Biochemist: The target is a DUF4406 domain-containing protein from Treponema, with this sequence: MTIYISGKITDDKNYKEKFAKAKAKLLAQNHNVISPVDVGEYSFLTYEQFMHIDFALIDCVDAIFMLKDWQQSKGARRELQYAADFQKEIIYEDEATRESNFPIIYGHPVKKGL

The starting minibinder is: MSEKKKKLKKQIKEAEKAFKKSLKEDAEEVKELAKKNPGDAEFAKKLTERDKEHNKYRLEQAKENLEKGNLELAEAYLGNLVLNLK

Modelled complex:
Amino acid sequence: MTIYISGKITDDKNYKEKFAKAKAKLLAQNHNVISPVDVGEYSFLTYEQFMHIDFALIDCVDAIFMLKDWQQSKGARRELQYAADFQKEIIYEDEATRESNFPIIYGHPVKKGL
Amino acid sequence: MSEKKKKLKKQIKEAEKAFKKSLKEDAEEVKELAKKNPGDAEFAKKLTERDKEHNKYRLEQAKENLEKGNLELAEAYLGNLVLNLK
Repeated sequence: MTIYISGKITDDKNYKEKFAKAKAKLLAQNHNVISPVDVGEYSFLTYEQFMHIDFALIDCVDAIFMLKDWQQSKGARRELQYAADFQKEIIYEDEATRESNFPIIYGHPVKKGL
Repeated sequence: MSEKKKKLKKQIKEAEKAFKKSLKEDAEEVKELAKKNPGDAEFAKKLTERDKEHNKYRLEQAKENLEKGNLELAEAYLGNLVLNLK
């Protein structure tokens, strides 16, 4: 599968190691991996431009991999909702955090795109 | 059980206050961004509208399930709110 890694970056001084460990684990399982940390090299981009790119990356994957701290990150929560809306497979690093996520497929219209 | 219900009532009240605050902050941020970067402002508007629809639905469901006594389900609906938290 092609998998996007989602988790807390802001205010986490160890985020590069955290994402690199998750990436290495998924690569060892013969997945293709997209990490938003790799996009972070373009430090001249705005937050809105980063979110736009991240949603486009999620459009291209089969699954999203939620790091265990995803609930502490507004961006990760937005990405989880986006992935769910477009029926991507959702994989949790910590399955215990899964129970705090409720599907939103109850017939509410979802705005598509950017 | 009664402590969980009291805690959940407080959490819903706090989430509603945070939701109203987030709506105001998001509207101001989009307005300010429109002055500097209209393309980013349009994208930010779409993002905030998605957040609003999602949060509104989950808060409605949390309140309805609390009223029905479905405390676990009410708590689950609060679990993925997209708010401007610190």

Where do they meet?

Structural biologist: The binder's second helix lies along a helical face of the target, which offers hydrophobic Met51 and Phe55 beside charged Glu48, Arg78 and Asp85. The binder's third helix meets a target loop around Phe102, and its tail reaches target Lys74 and Arg77. All structures and binding outcomes here are computer predictions, not measurements.

Biochemist: What does Phe43Thr do, in the binder's second helix?

Structural biologist: Predicted affinity is lower. Phe43 rests against target His52 and Leu114, whereas the mutant has no reliable docked position. A small, polar threonine probably cannot cover the same surface. The starting design remains the parent.

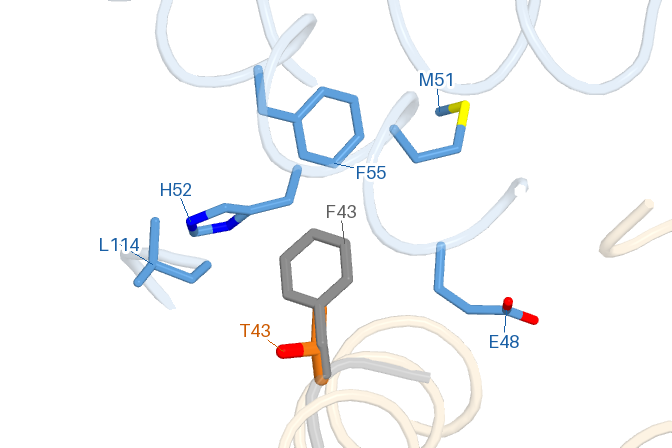
Phe43Thr overlaid on the parent's pose near target Glu48, Met51, His52, Phe55 and Leu114, with the old side chain gray, the new one orange and target residues blue. Only one of the repeated predictions is pictured each time, with dashes for its possible hydrogen bonds; some don't hold up in repeat predictions, and the text doesn't count them.

Biochemist: And Gly79Lys, in the third helix?

Structural biologist: That is a much better predicted binder, and it becomes the parent. Gly79 only grazes target Gln71 and Ser100, and the lysine makes no lasting contact, so the gain looks indirect. The binder shifts, bringing its Phe43 onto target Phe55 and its Arg50 onto target Leu114, while its tail loses contacts with target Lys74. Replacing flexible glycine may also steady the helix.

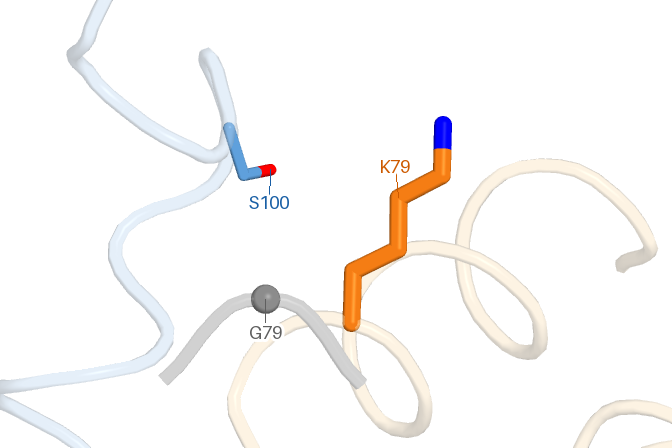
Gly79Lys, shown with target Ser100.

Biochemist: How about Arg50Trp, in the second helix?

Structural biologist: Predicted affinity is far lower. Arg50 forms a salt bridge with target Asp85 and lies against target Tyr82 and Leu114. Tryptophan adds packing on target Phe55, Arg78 and Gln81, but offers Asp85 only a neutral hydrogen bond. The extra surface may not repay the lost charge pair in this setting. The parent stays.

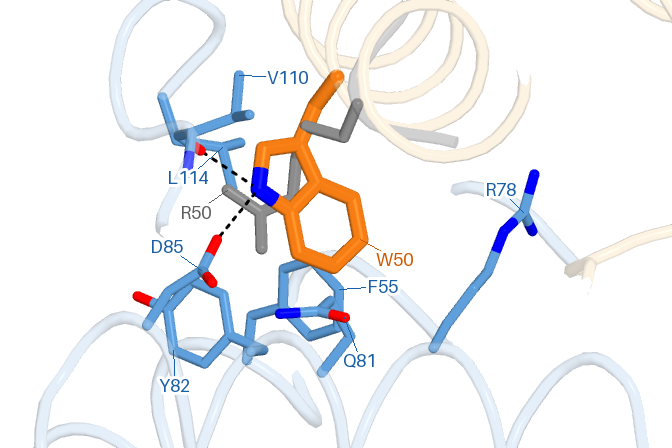
Arg50Trp among target Phe55, Arg78, Gln81, Tyr82, Asp85, Val110 and Leu114.

Biochemist: What about Arg50Trp+Asp51Glu?

Structural biologist: The pair gives higher predicted affinity than the parent, and both substitutions are carried forward. Trp50 makes much the same contacts as in the single mutant, and Glu51 keeps the salt bridge that aspartate makes to target Arg78. So glutamate turns a harmful substitution into a useful pair, though the contacts don't show how. Perhaps its extra reach lets the bridge sit comfortably beside the bulky ring.

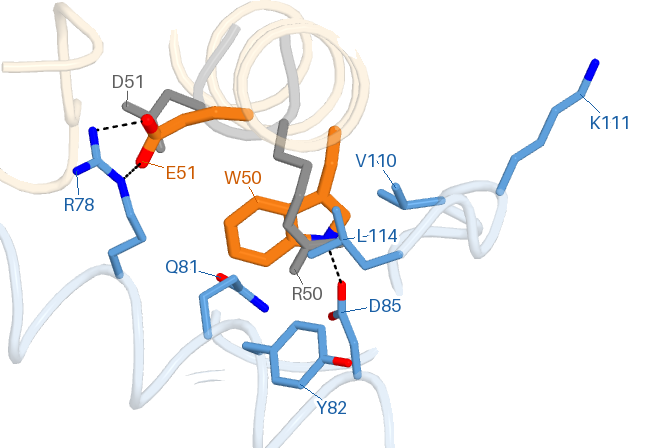
Arg50Trp+Asp51Glu with target Arg78, Gln81, Tyr82, Asp85, Val110, Lys111 and Leu114.

Biochemist: How does Phe43Asn+Tyr57Trp fare, both in the second helix?

Structural biologist: It is a far poorer predicted binder, so the parent is unchanged. In the parent, Phe43 covers target Met51, His52 and Phe55, and Tyr57 leans on target His108. The mutant finds no convincing placement. Losing the phenyl ring again is a plausible cause, given the threonine result, but Trp57 could contribute.

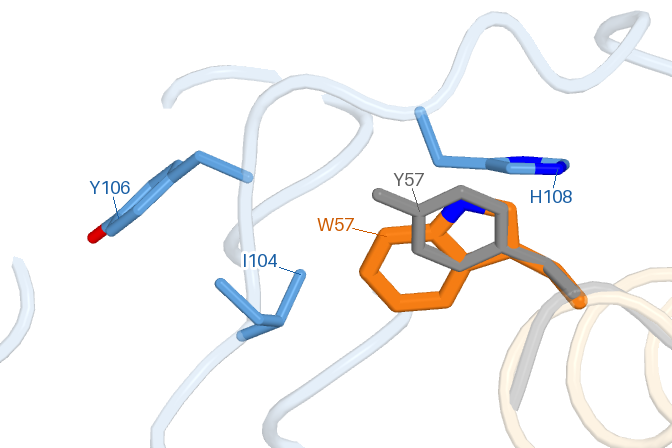
Tyr57Trp overlaid on the parent's pose, near target Ile104, Tyr106 and His108.

Biochemist: And Glu29Tyr+Ala76Gly, in the first and third helices?

Structural biologist: Predicted affinity is higher, making this the new parent. Glu29 sits close to target Glu48, like charge against like, and tyrosine replaces that likely repulsion with a hydrogen bond. Ala76 has no stable contact, and glycine merely brushes target Asn101, Phe102 and Pro103. The chemistry points toward Tyr29, but this mutant alone cannot divide the credit.

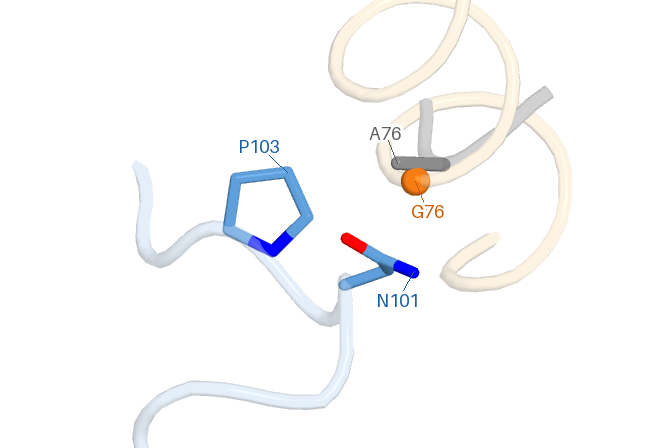
Ala76Gly beside target Asn101 and Pro103.

Biochemist: What happens with Ala18Lys+Gly69Asp?

Structural biologist: Predicted affinity is about the same, and neither is kept. Binder position 18 is in the first helix and 69 is in a loop. Neither engages the target before or after, so the new charges have no evident partner there.

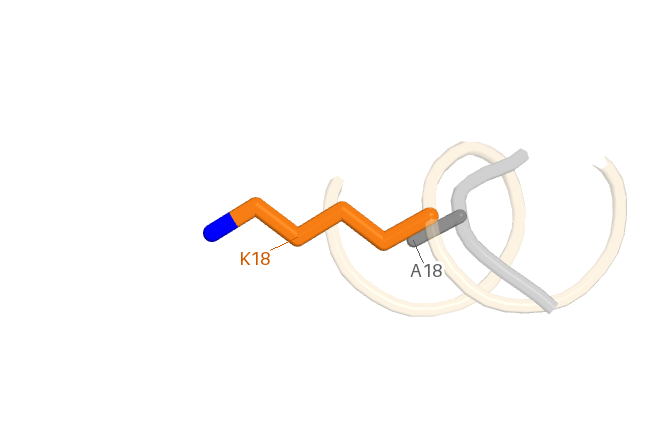
Ala18Lys, with no target residue near enough to draw.

Biochemist: And Ala18Lys by itself?

Structural biologist: It is a comparable predicted binder, and the parent stands. Like alanine, the lysine stays clear of the interface. With the previous mutant, this suggests that Asp69 makes little difference either.

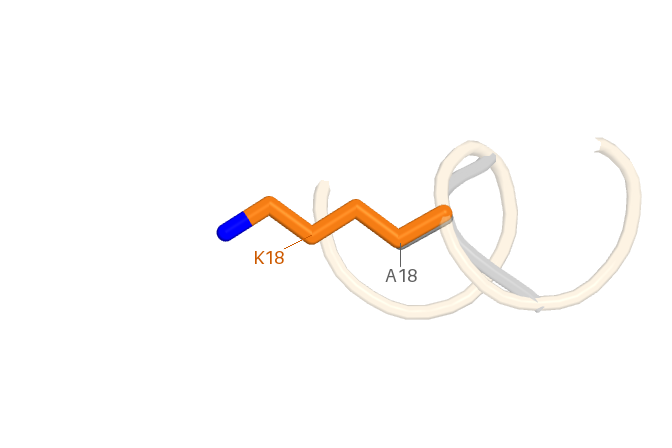
Ala18Lys as a single substitution, with no target residue close enough to show.

Biochemist: What about Ala18Lys+Gly76Ala?

Structural biologist: Predicted affinity is essentially unchanged, so we keep the parent. The restored alanine settles against target Asn101 and Pro103, while binder Leu73 loses its contact with that proline. Since Lys18 is neutral in effect, either small residue seems to serve at 76. That suggests Tyr29 supplies the earlier gain.

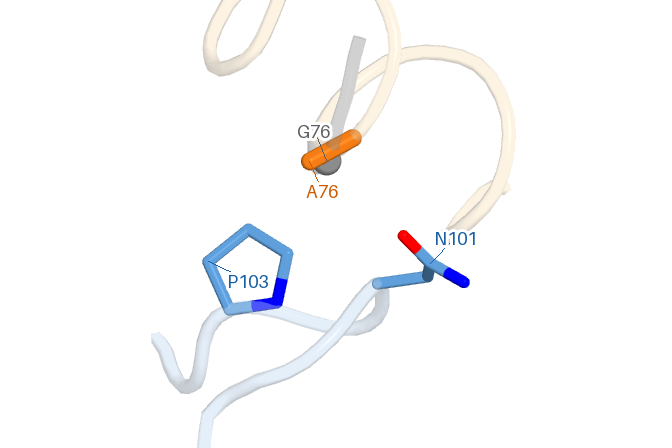
Gly76Ala next to target Asn101 and Pro103.

Biochemist: What does Lys86Gln do, at the binder's C-terminus?

Structural biologist: Predicted affinity holds about level, and the substitution is not adopted. Lys86 rests on target Tyr47 and hydrogen-bonds through its backbone to target Lys74, while glutamine only skims both. Those terminal contacts apparently add little.

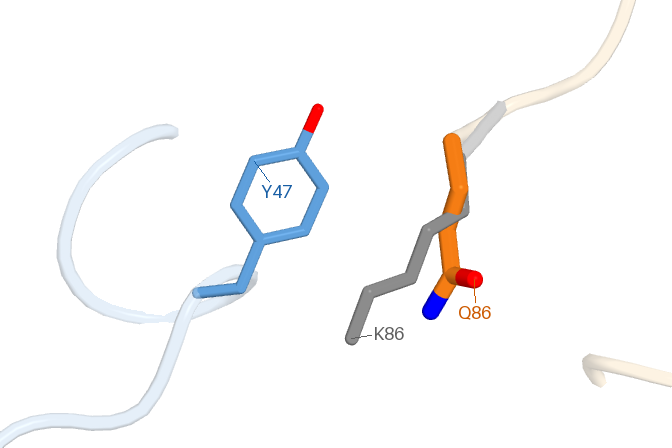
Lys86Gln near target Tyr47.

Biochemist: How about Arg58His+Leu81Ile, in the second helix and the tail?

Structural biologist: This mutant is a poorer predicted binder and is set aside. Arg58 lies against target Ile105, but the shorter histidine only just reaches target Gln81 and Asp85. Binder Leu81 makes a backbone hydrogen bond to target Arg77, which is absent with isoleucine. Branching close to the backbone may alter the tail's shape, although either substitution could be responsible.

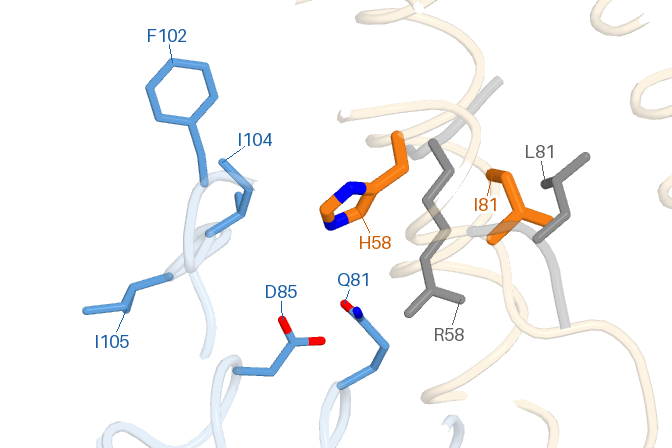
Arg58His+Leu81Ile with target Gln81, Asp85, Phe102, Ile104 and Ile105.

Biochemist: And Tyr77Leu+Leu85Gln, in the third helix and the tail?

Structural biologist: Predicted affinity is much lower, and the parent stays. Binder Tyr77 sits on target Pro103, whereas leucine meets target Ile104. The backbone of binder Leu85 hydrogen-bonds to target Tyr47 and Arg78, but glutamine hardly reaches Arg78. Binder His54, Tyr57 and Arg58 also lose target Ile105. Both the loop packing and the tail's attachment are disturbed, so neither substitution can be singled out.

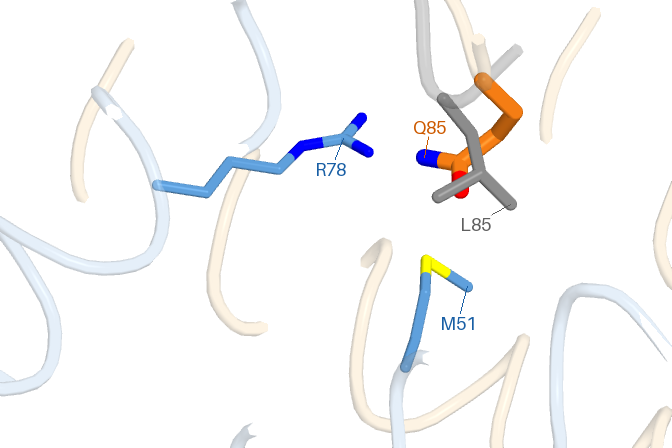
Leu85Gln near target Met51 and Arg78.

Biochemist: What about Lys46Gln+Tyr77Met?

Structural biologist: It is a much poorer predicted binder, so neither goes forward. At 46, in the second helix, lysine and glutamine both just graze target Leu114. Met77 contacts target Asn101 in place of Pro103, and binder Leu73 leaves the proline too. Aromatic rings stack well on proline, so losing tyrosine is the likelier cause, though it is not isolated.

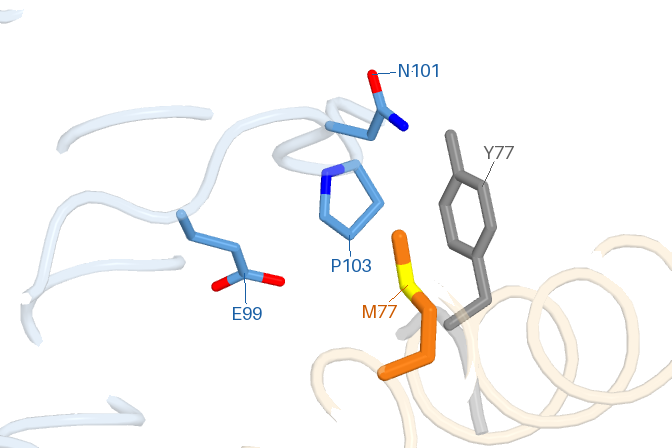
Tyr77Met with target Glu99, Asn101 and Pro103.

Biochemist: How does His54Trp+Gly76Glu come out, in the second and third helices?

Structural biologist: Predicted affinity is lower, leaving the parent in place. His54 fits against target Gln81 and Ile105 and hydrogen-bonds to target Asp85. Tryptophan keeps that bond and reaches target His108 and Val110, but gives up Ile105, as does binder Tyr57. Glu76 meets target Ser100, away from the residues glycine brushes. Either larger side chain might displace the target loop.

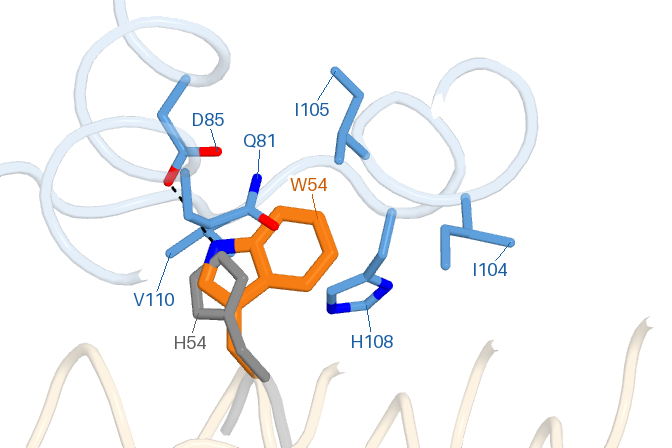
His54Trp among target Gln81, Asp85, Ile104, Ile105, His108 and Val110.

Biochemist: And Lys46Leu+His54Tyr?

Structural biologist: Predicted affinity is far lower, and the pair is dropped. Leu46 makes fuller contact with target Leu114 than lysine does. Tyr54 retains target Gln81 but loses both Ile105 and the hydrogen bond to Asp85. Compact histidine seems better suited to this partly polar spot, although Leu46 may share the blame.

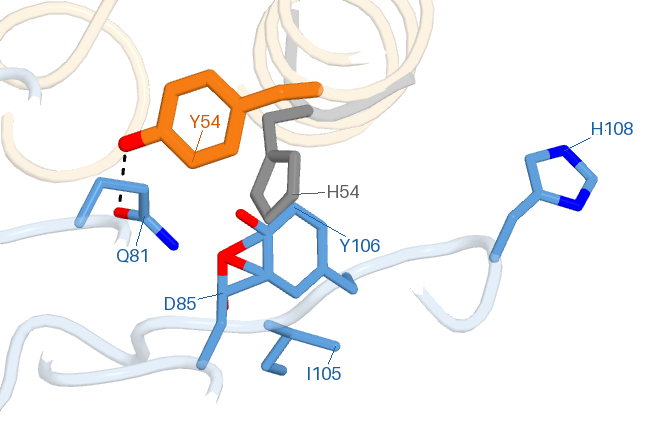
His54Tyr with target Gln81, Asp85, Ile105, Tyr106 and His108.

Biochemist: What happens with Leu47Gln+Lys79Trp, in the second and third helices?

Structural biologist: The mutant is a far poorer predicted binder, and the parent is retained. Binder Leu47 covers target Met51 and Phe55, while polar glutamine turns to target Arg78. In this parent, Lys79 lies against target Phe102 and its backbone hydrogen-bonds to target Arg77, but tryptophan contacts target Gln71 instead. The whole binder shifts, and its His54 and Arg58 lose target Ile105. Lost hydrophobic packing at 47 and new bulk at 79 are both plausible causes.

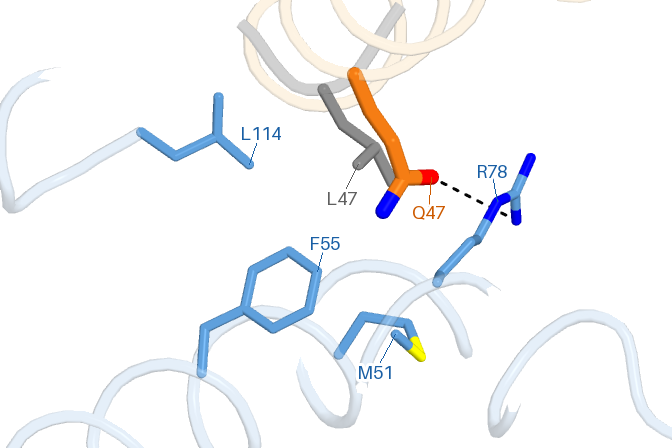
Leu47Gln near target Met51, Phe55, Arg78 and Leu114.

Biochemist: Which design is best overall?

Structural biologist: The one with Glu29Tyr+Arg50Trp+Asp51Glu+Ala76Gly+Gly79Lys. Its predicted affinity is far higher than the starting design's, and its interface is modelled with confidence. Its sequence is: MSEKKKKLKKQIKEAEKAFKKSLKEDAEYVKELAKKNPGDAEFAKKLTEWEKEHNKYRLEQAKENLEKGNLELAEGYLKNLVLNLK

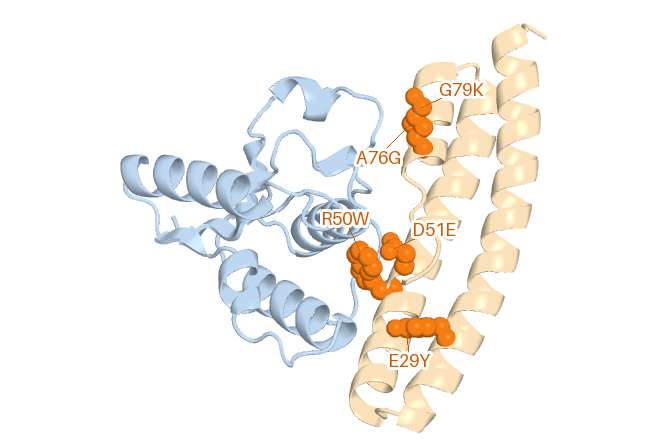
The final complex, with the target pale blue, the binder pale orange and side chains that differ from the start as orange spheres.

Biochemist: So what does this target want from a binder?

Structural biologist: The predictions favor hydrophobic cover for target Met51 and Phe55, supplied by binder Phe43 and Leu47. Next to that, they favor Trp50 paired with Glu51: the ring spreads over target Arg78, Gln81 and Tyr82 and hydrogen-bonds to Asp85, while the acid bridges to Arg78. Facing target Glu48, a neutral hydrogen-bonding residue such as Tyr29 appears preferable to an acid. Lysine is strongly favored over glycine at binder position 79, perhaps for how it seats the helix.

Evidence from paired substitutions, which is less certain, supports compact His54 and long Arg58 against target Ile105, and aromatic Tyr77 on target Pro103. It also supports keeping binder Leu81 and Leu85, in a tail whose backbone hydrogen-bonds to target Tyr47, Lys74, Arg77 and Arg78. Binder positions 18, 69 and 86 tolerate the changes tried, and 76 accepts glycine or alanine.

The predictions argue against small polar residues at 43 and against Trp50 with Asp51. More tentatively, they disfavor a polar residue at 47, larger rings at 54, a non-aromatic residue at 77, and bulk at 76 or 79.